The starting design is an antibody Fv set against the DUF1874 domain-containing protein from Fervidicoccus sp., meeting its C-terminal tail and nearby strands. Every structure and binding outcome described here is computed, not measured.

Target: MAERRRLVILNALPLNSIPLTHFCVDVKRIDTDFLRHLAKEAKSINAEIANYIRHEATVKLLNQLLNLSLEPSSGLYQWREGDRIVVITLKKPIRGQEVSEVKPEDLDIFHVYVSEVCY

Starting design: VH: EVQLVESGGGLVKPGGSLRLSCAASGFTLSDHLSNWVRQAPGKGLEWVGRIRSKANGGPTDYAAPVKGRFTISRDDSKNTLYLQMNSLKSEDTAVYYCTTAILNSENGRSIFYWGQGTLVTVSS VL: QSVLTQPPSVSGAPGQRVTISCTGSSSNIGIEPGVYWYQQLPGTAPKLIIYGDGERPSGVPDRFSASKSGPSASLAITGLQAEDEADYYCQSFDVWLGNASVFGTGTKVTVL

This is the structural model for those sequences.
Amino acid sequence: MAERRRLVILNALPLNSIPLTHFCVDVKRIDTDFLRHLAKEAKSINAEIANYIRHEATVKLLNQLLNLSLEPSSGLYQWREGDRIVVITLKKPIRGQEVSEVKPEDLDIFHVYVSEVCY
Amino acid sequence: EVQLVESGGGLVKPGGSLRLSCAASGFTLSDHLSNWVRQAPGKGLEWVGRIRSKANGGPTDYAAPVKGRFTISRDDSKNTLYLQMNSLKSEDTAVYYCTTAILNSENGRSIFYWGQGTLVTVSS
Amino acid sequence: QSVLTQPPSVSGAPGQRVTISCTGSSSNIGIEPGVYWYQQLPGTAPKLIIYGDGERPSGVPDRFSASKSGPSASLAITGLQAEDEADYYCQSFDVWLGNASVFGTGTKVTVL
């Protein structure tokens, strides 16, 4: 395996991107401090940090929190074994108003483990 | 009944080659992730490498000490896993086990099944 | 190459409780759902004794149990018996290594 490791940032896990007939998904809620740790770890091992979040305000906040220069993305995520996955979503939708700023407390952050081995 | 049976171990000189086999019965090997694990005499367990399921495309991964020298493959028609070992060194002396992760359908948890091992001795 | 740290040995008298620690990191034990445990009697292949979320395979007595907290896991043996004298290994999977297996350094349990 010569492929670069990835820290993948998603707004949702697309189950149809996983080509396995049987697999397990483990989800743990994490905080912003743990997310910073993951990003720092990814940088230290020269892993790719791949963003698939389209929401500009969320990406702006992530760049500030993680000291990154991510771009909003319309790309389609394709899962690979070994991806370290973080799912980030807003806690509540804002009806009838645009959110001009996203704060860390507005986020739900999940570490997602996908594996063909189910323990 | 799930069984894994390793064979092909023996005495080989440094720089030589050896191919180990792991015959699987009671399940379809290509549906699962399988590993080779070794244990040098008097030492602990050391992961050697793996081959992922056919559904995941069958990619292989190797531990640093064996990368470039060892190759894992699978023959689906024989339901058999292989470890090709080239450029053998004295530090490759170990009992070699194959292991396969299989889902227990009753609780949704994977169990690692192990063979009994086959001894490889690399000595002049 | 990642390894999980275990004490080299632990001991106890018959009937006592012993525990074996297994310390990894936030990329394996600290984030993975479970930890696997093996018993290895002299001259034999490793035998799985704990898998999943603390499940025991058929035939493994309930005096074996496991738990985890953060980057550490623990195997407990209660009612220690002579036949428990063996080497014990933990196993986890490291996300930065593509979920490759990582094994503990091994612990010899001695029954006094």

Numbering is sequential along each chain. The heavy-chain loops gather around target E116 to Y119, with heavy-chain S110 pairing backbone to backbone with target C118. Light-chain CDR-L1 lies across target K28, H111 and Y113, while CDR-L3 reaches target R5, E41 and R84.

## Light-chain 33

What happens with light-chain P33A, in CDR-L1?

Result: The mutant is predicted to bind more tightly than the starting design and becomes the best design so far. Alanine keeps proline's contacts with target Y113 and Y119 but leaves D26. Backbone hydrogen bonds to target K28 disappear, while light-chain G34 gains one to the Y119 backbone. Removing the rigid ring may let the loop settle against the tail.

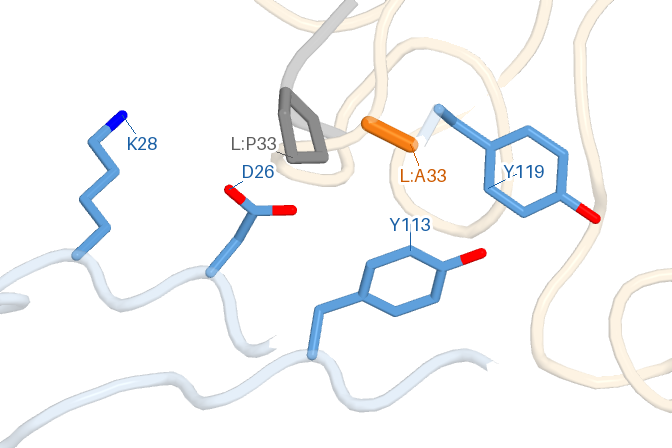
Light-chain P33A near target D26, K28, Y113 and Y119, with the old side chain gray, the new one orange and target residues blue. Throughout, dashed lines are the polar contacts of just the one model drawn; a bond that most other predictions lack is treated as absent in the text.

## Light-chain 33 and 53

How does light-chain A33F/D53E fare?

Result: Predicted binding tightens, and both changes are kept. Phenylalanine sets an aromatic ring against target Y113 and Y119, where alanine offers only a methyl group. In CDR-L2, the longer glutamate just reaches target K28, whereas aspartate has no lasting contact. Light-chain I31 also recovers its hold on target K28 and F34. Either change could be responsible.

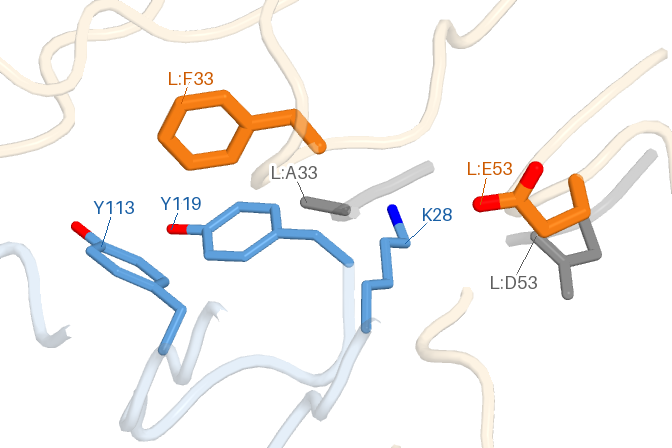
Light-chain A33F/D53E with target K28, Y113 and Y119.

## Heavy-chain 101

What does heavy-chain A101P do in CDR-H3?

Result: Predicted binding is about the same, so alanine stays. Both residues rest against target V117, suggesting that either compact, nonpolar side chain serves.

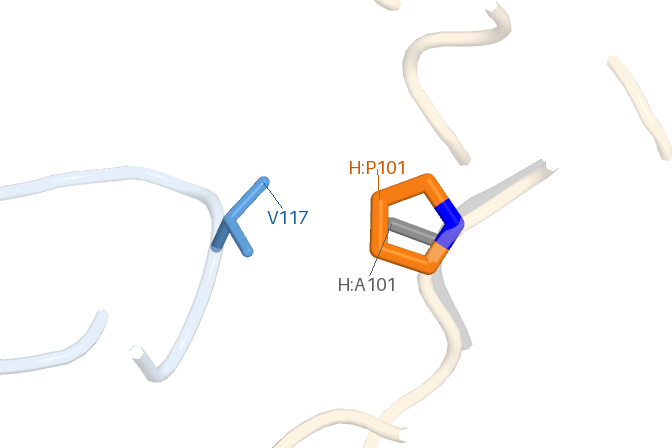
Heavy-chain A101P beside target V117.

## Heavy-chain 103 and light-chain 31

What comes of pairing heavy-chain L103M with light-chain I31S?

Result: This mutant is predicted to bind more weakly and is set aside. In CDR-H3, methionine only grazes target C118, which leucine lies against. Isoleucine contacts target K28, F34 and H111 and makes a backbone hydrogen bond to K28; serine merely brushes Y113. Lost nonpolar contact is a plausible cause, though the two changes cannot be separated.

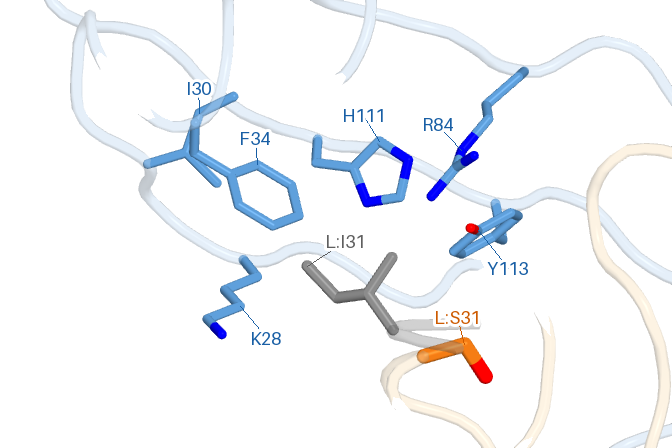
Light-chain I31S with target K28, I30, F34, R84, H111 and Y113.

## Light-chain 33 and 53 again

Where does light-chain F33L/E53I lead?

Result: The pair is expected to bind more weakly than the best design so far, and neither change is kept. Leucine holds target Y119 but loses Y113, and isoleucine gives up glutamate's slight contact with the positive target K28. Light-chain I31 also lets go of target K28 and F34. The missing ring, the missing charge or both may matter.

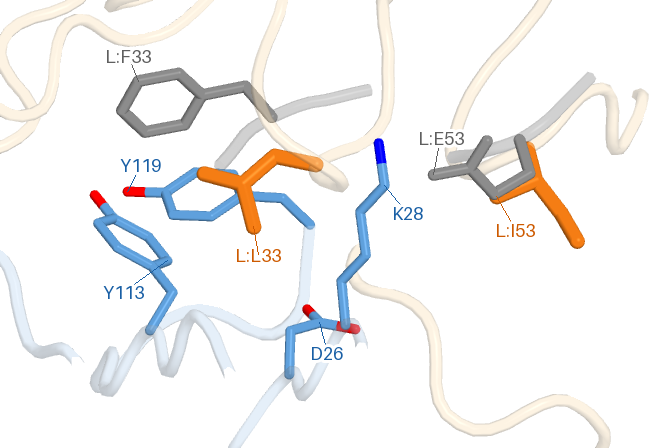
Light-chain F33L/E53I near target D26, K28, Y113 and Y119.

## Heavy-chain 56 and 109

What is the effect of heavy-chain N56Y/R109I?

Result: Modelled binding hardly moves, and the pair is not adopted. In CDR-H2, tyrosine stays against target L20 and trades asparagine's hydrogen bond to E116 for contact with W79 and E81. In CDR-H3, isoleucine loses arginine's hydrogen bond to the target Y119 backbone and only skims the tail. Gains and losses may cancel.

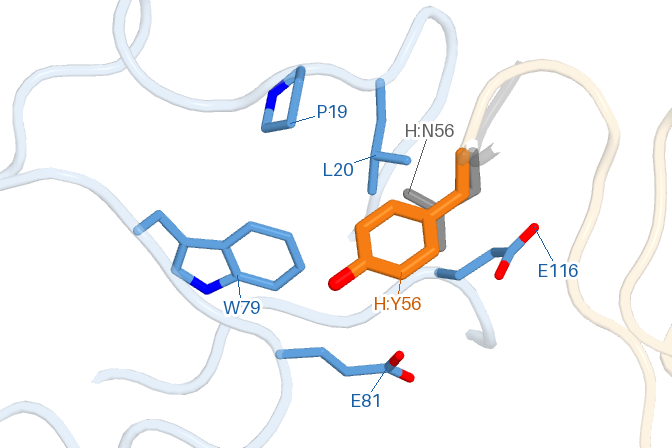
Heavy-chain N56Y among target P19, L20, W79, E81 and E116.

## Light-chain 31

What about light-chain I31E?

Result: Weaker binding is predicted, so isoleucine remains. Glutamate keeps only a faint contact with target K28, losing the backbone hydrogen bond and the contacts with F34 and H111. Despite the nearby lysine, this site seems to prefer a nonpolar side chain to an acid.

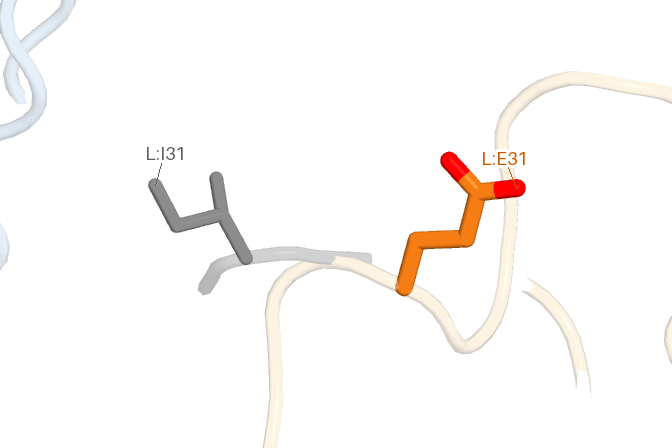
Light-chain I31E, with the old binder laid onto the new pose and no target residue near enough to draw.

## Light-chain 31 and 33

How does light-chain I31F/F33Y compare?

Result: It is predicted to bind more weakly and is dropped. Phenylalanine at 31 meets target H111 and Y113 but leaves K28 and F34. Tyrosine at 33 keeps target Y113 and loses Y119. Between them, light-chain E32 switches its salt bridge from target R84 to K28. The bulkier pair may shift how the loop sits.

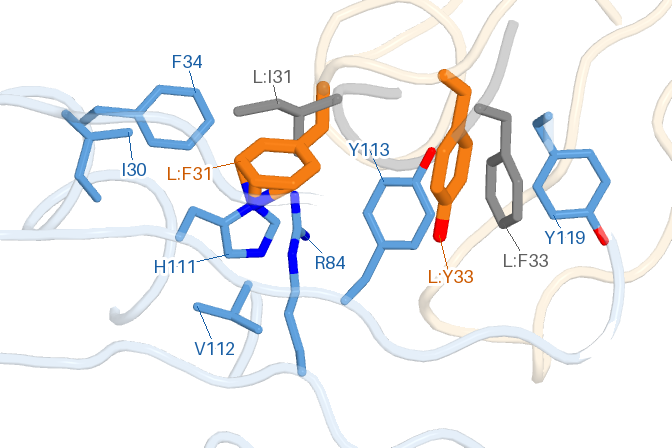
Light-chain I31F/F33Y with target F34, R84, H111, Y113 and Y119.

## Light-chain 96

What follows from light-chain W96L, in CDR-L3?

Result: The mutant is predicted to bind more tightly and becomes the best design so far. Tryptophan contacts target R5, I45 and R84, with hydrogen bonds to R5 and E41; leucine simply lies along R4 and R5. That local exchange does not explain the gain. Elsewhere, heavy-chain N56 gains hydrogen bonds to the target T21 and H22 backbone, so the smaller residue may let the whole antibody reseat.

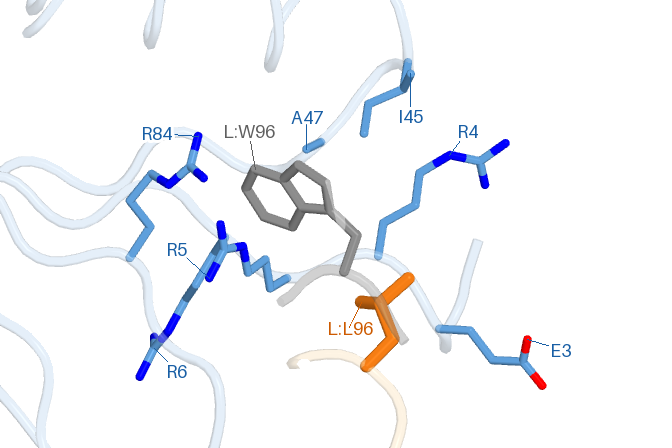
Light-chain W96L near target R4, R5, I45 and R84.

## Heavy-chain 56

How does the design respond to heavy-chain N56S?

Result: Computed binding weakens, and asparagine is retained. Serine still hydrogen-bonds to target E116 but misses L20 and the T21 and H22 backbone. Asparagine's longer amide seems better able to bridge this target loop and the tail.

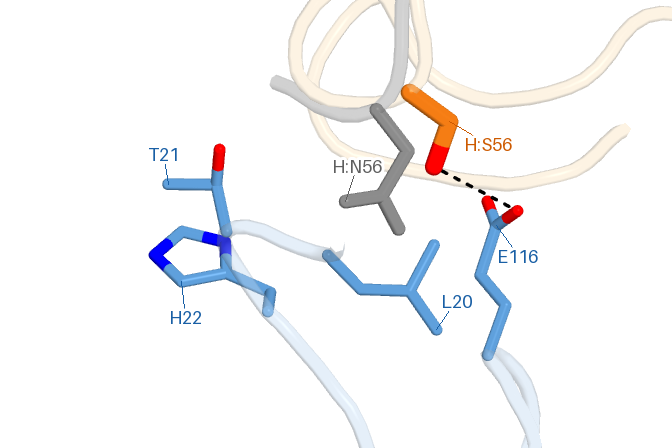
Heavy-chain N56S with target L20, T21, H22 and E116.

## Light-chain 99

What does light-chain N99L do in CDR-L3?

Result: This mutant is predicted to bind far more weakly and is discarded. Leucine still touches target Y113 but loses asparagine's hydrogen bond to it, along with the Y119 contact. As the two side chains are roughly alike in size, the polar amide is probably what matters.

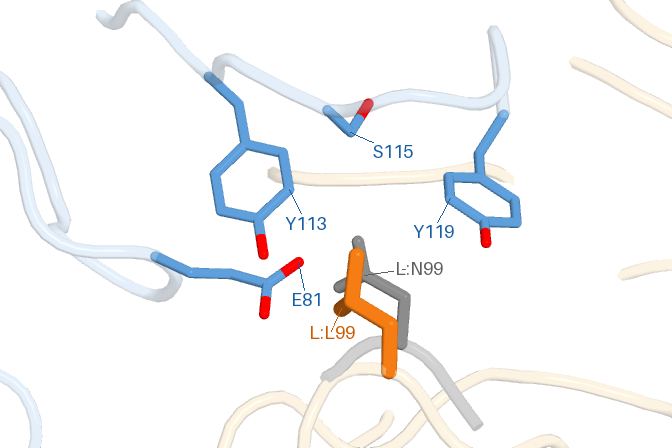
Light-chain N99L beside target E81, Y113, S115 and Y119.

## Heavy-chain 32 and light-chain 95

What happens when heavy-chain H32N joins light-chain V95P?

Result: Tighter binding is predicted, and both changes carry forward. In CDR-H1, asparagine drops histidine's glancing contact with target E116. In CDR-L3, proline keeps valine's contact with target R5 but not Y113. These contacts do not account for the gain. Proline may steady the loop, though neither change is tested alone.

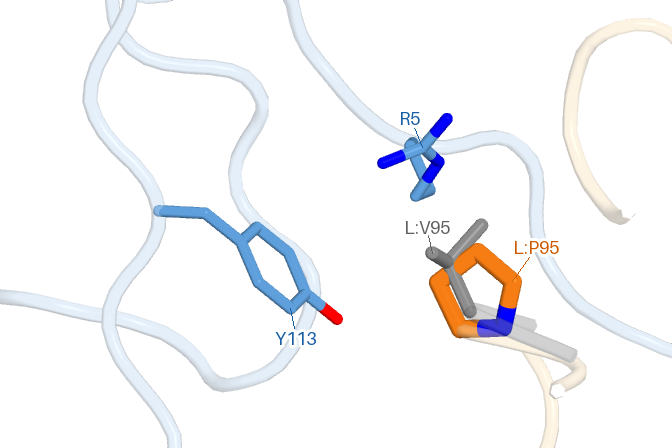
Light-chain V95P with target R5 and Y113.

## Light-chain 98

How does light-chain G98I fare?

Result: Predicted binding is far weaker, so glycine stays. Glycine lightly touches target E81, whereas isoleucine contacts E3 and R5 and pairs with the E3 backbone. Meanwhile, heavy-chain A55 and N56 lose hydrogen bonds to target T21. The added bulk may tilt the antibody, gaining local contacts at the heavy chain's expense.

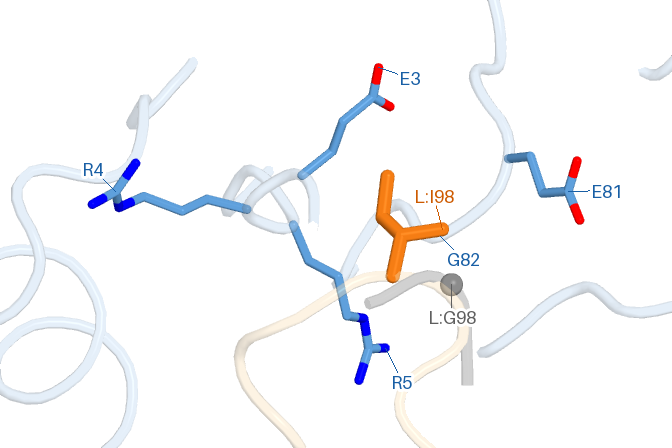
Light-chain G98I near target E3, R4, R5, E81 and G82, with the old binder laid onto the new pose.

## Light-chain 32

What is the effect of light-chain E32V, in CDR-L1?

Result: The mutant is predicted to bind far more weakly and is not kept. Glutamate forms salt bridges with target R5 and R84 and lies against H111 and Y113. With valine, the antibody cannot be placed reliably, so its contacts are unknown. Losing the charge that pairs with the arginines is a likely cause.

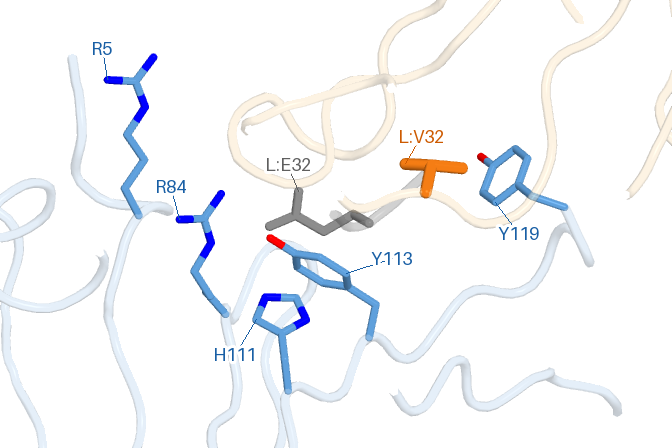
Light-chain E32V with target R5, R84, H111, Y113 and Y119.

## What the target wants

The best design overall carries heavy-chain H32N and light-chain P33F/D53E/V95P/W96L. It is predicted to bind far more tightly than the starting design, with a confidently modelled interface.

Final design: VH: EVQLVESGGGLVKPGGSLRLSCAASGFTLSDNLSNWVRQAPGKGLEWVGRIRSKANGGPTDYAAPVKGRFTISRDDSKNTLYLQMNSLKSEDTAVYYCTTAILNSENGRSIFYWGQGTLVTVSS VL: QSVLTQPPSVSGAPGQRVTISCTGSSSNIGIEFGVYWYQQLPGTAPKLIIYGEGERPSGVPDRFSASKSGPSASLAITGLQAEDEADYYCQSFDPLLGNASVFGTGTKVTVL

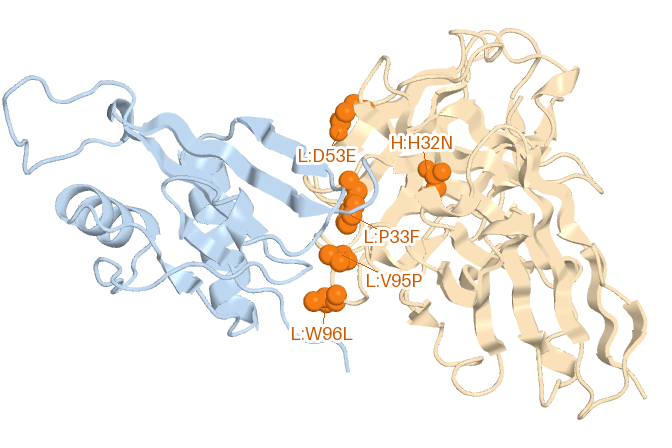
The final complex, with the target pale blue, the binder pale orange and side chains that differ from the start as orange spheres.

The predictions favor a light chain that combines charge pairing with nonpolar contact. CDR-L1 does best with branched isoleucine at 31 against target K28, F34 and H111, an acid at 32 for target R5 and R84, and phenylalanine at 33 across target Y113 and Y119. Light-chain E53 forms a salt bridge with target K28, though its benefit is never separated from that of F33. In CDR-L3, the predictions prefer leucine to tryptophan at 96, glycine at 98 and a hydrogen-bonding amide at 99, with proline at 95 favored alongside heavy-chain N32.

On the heavy chain, the favored design holds target V117 and C118 with nonpolar L33, A101 and L103 and the backbone of S110. Heavy-chain S53 and N56 hydrogen-bond to target E116, with N56 also reaching the target T21 and H22 backbone.

The predictions argue most strongly against nonpolar replacements for light-chain E32 or N99 and against bulk at light-chain 98. They also disfavor an acid at light-chain 31 and shortening heavy-chain N56 to serine.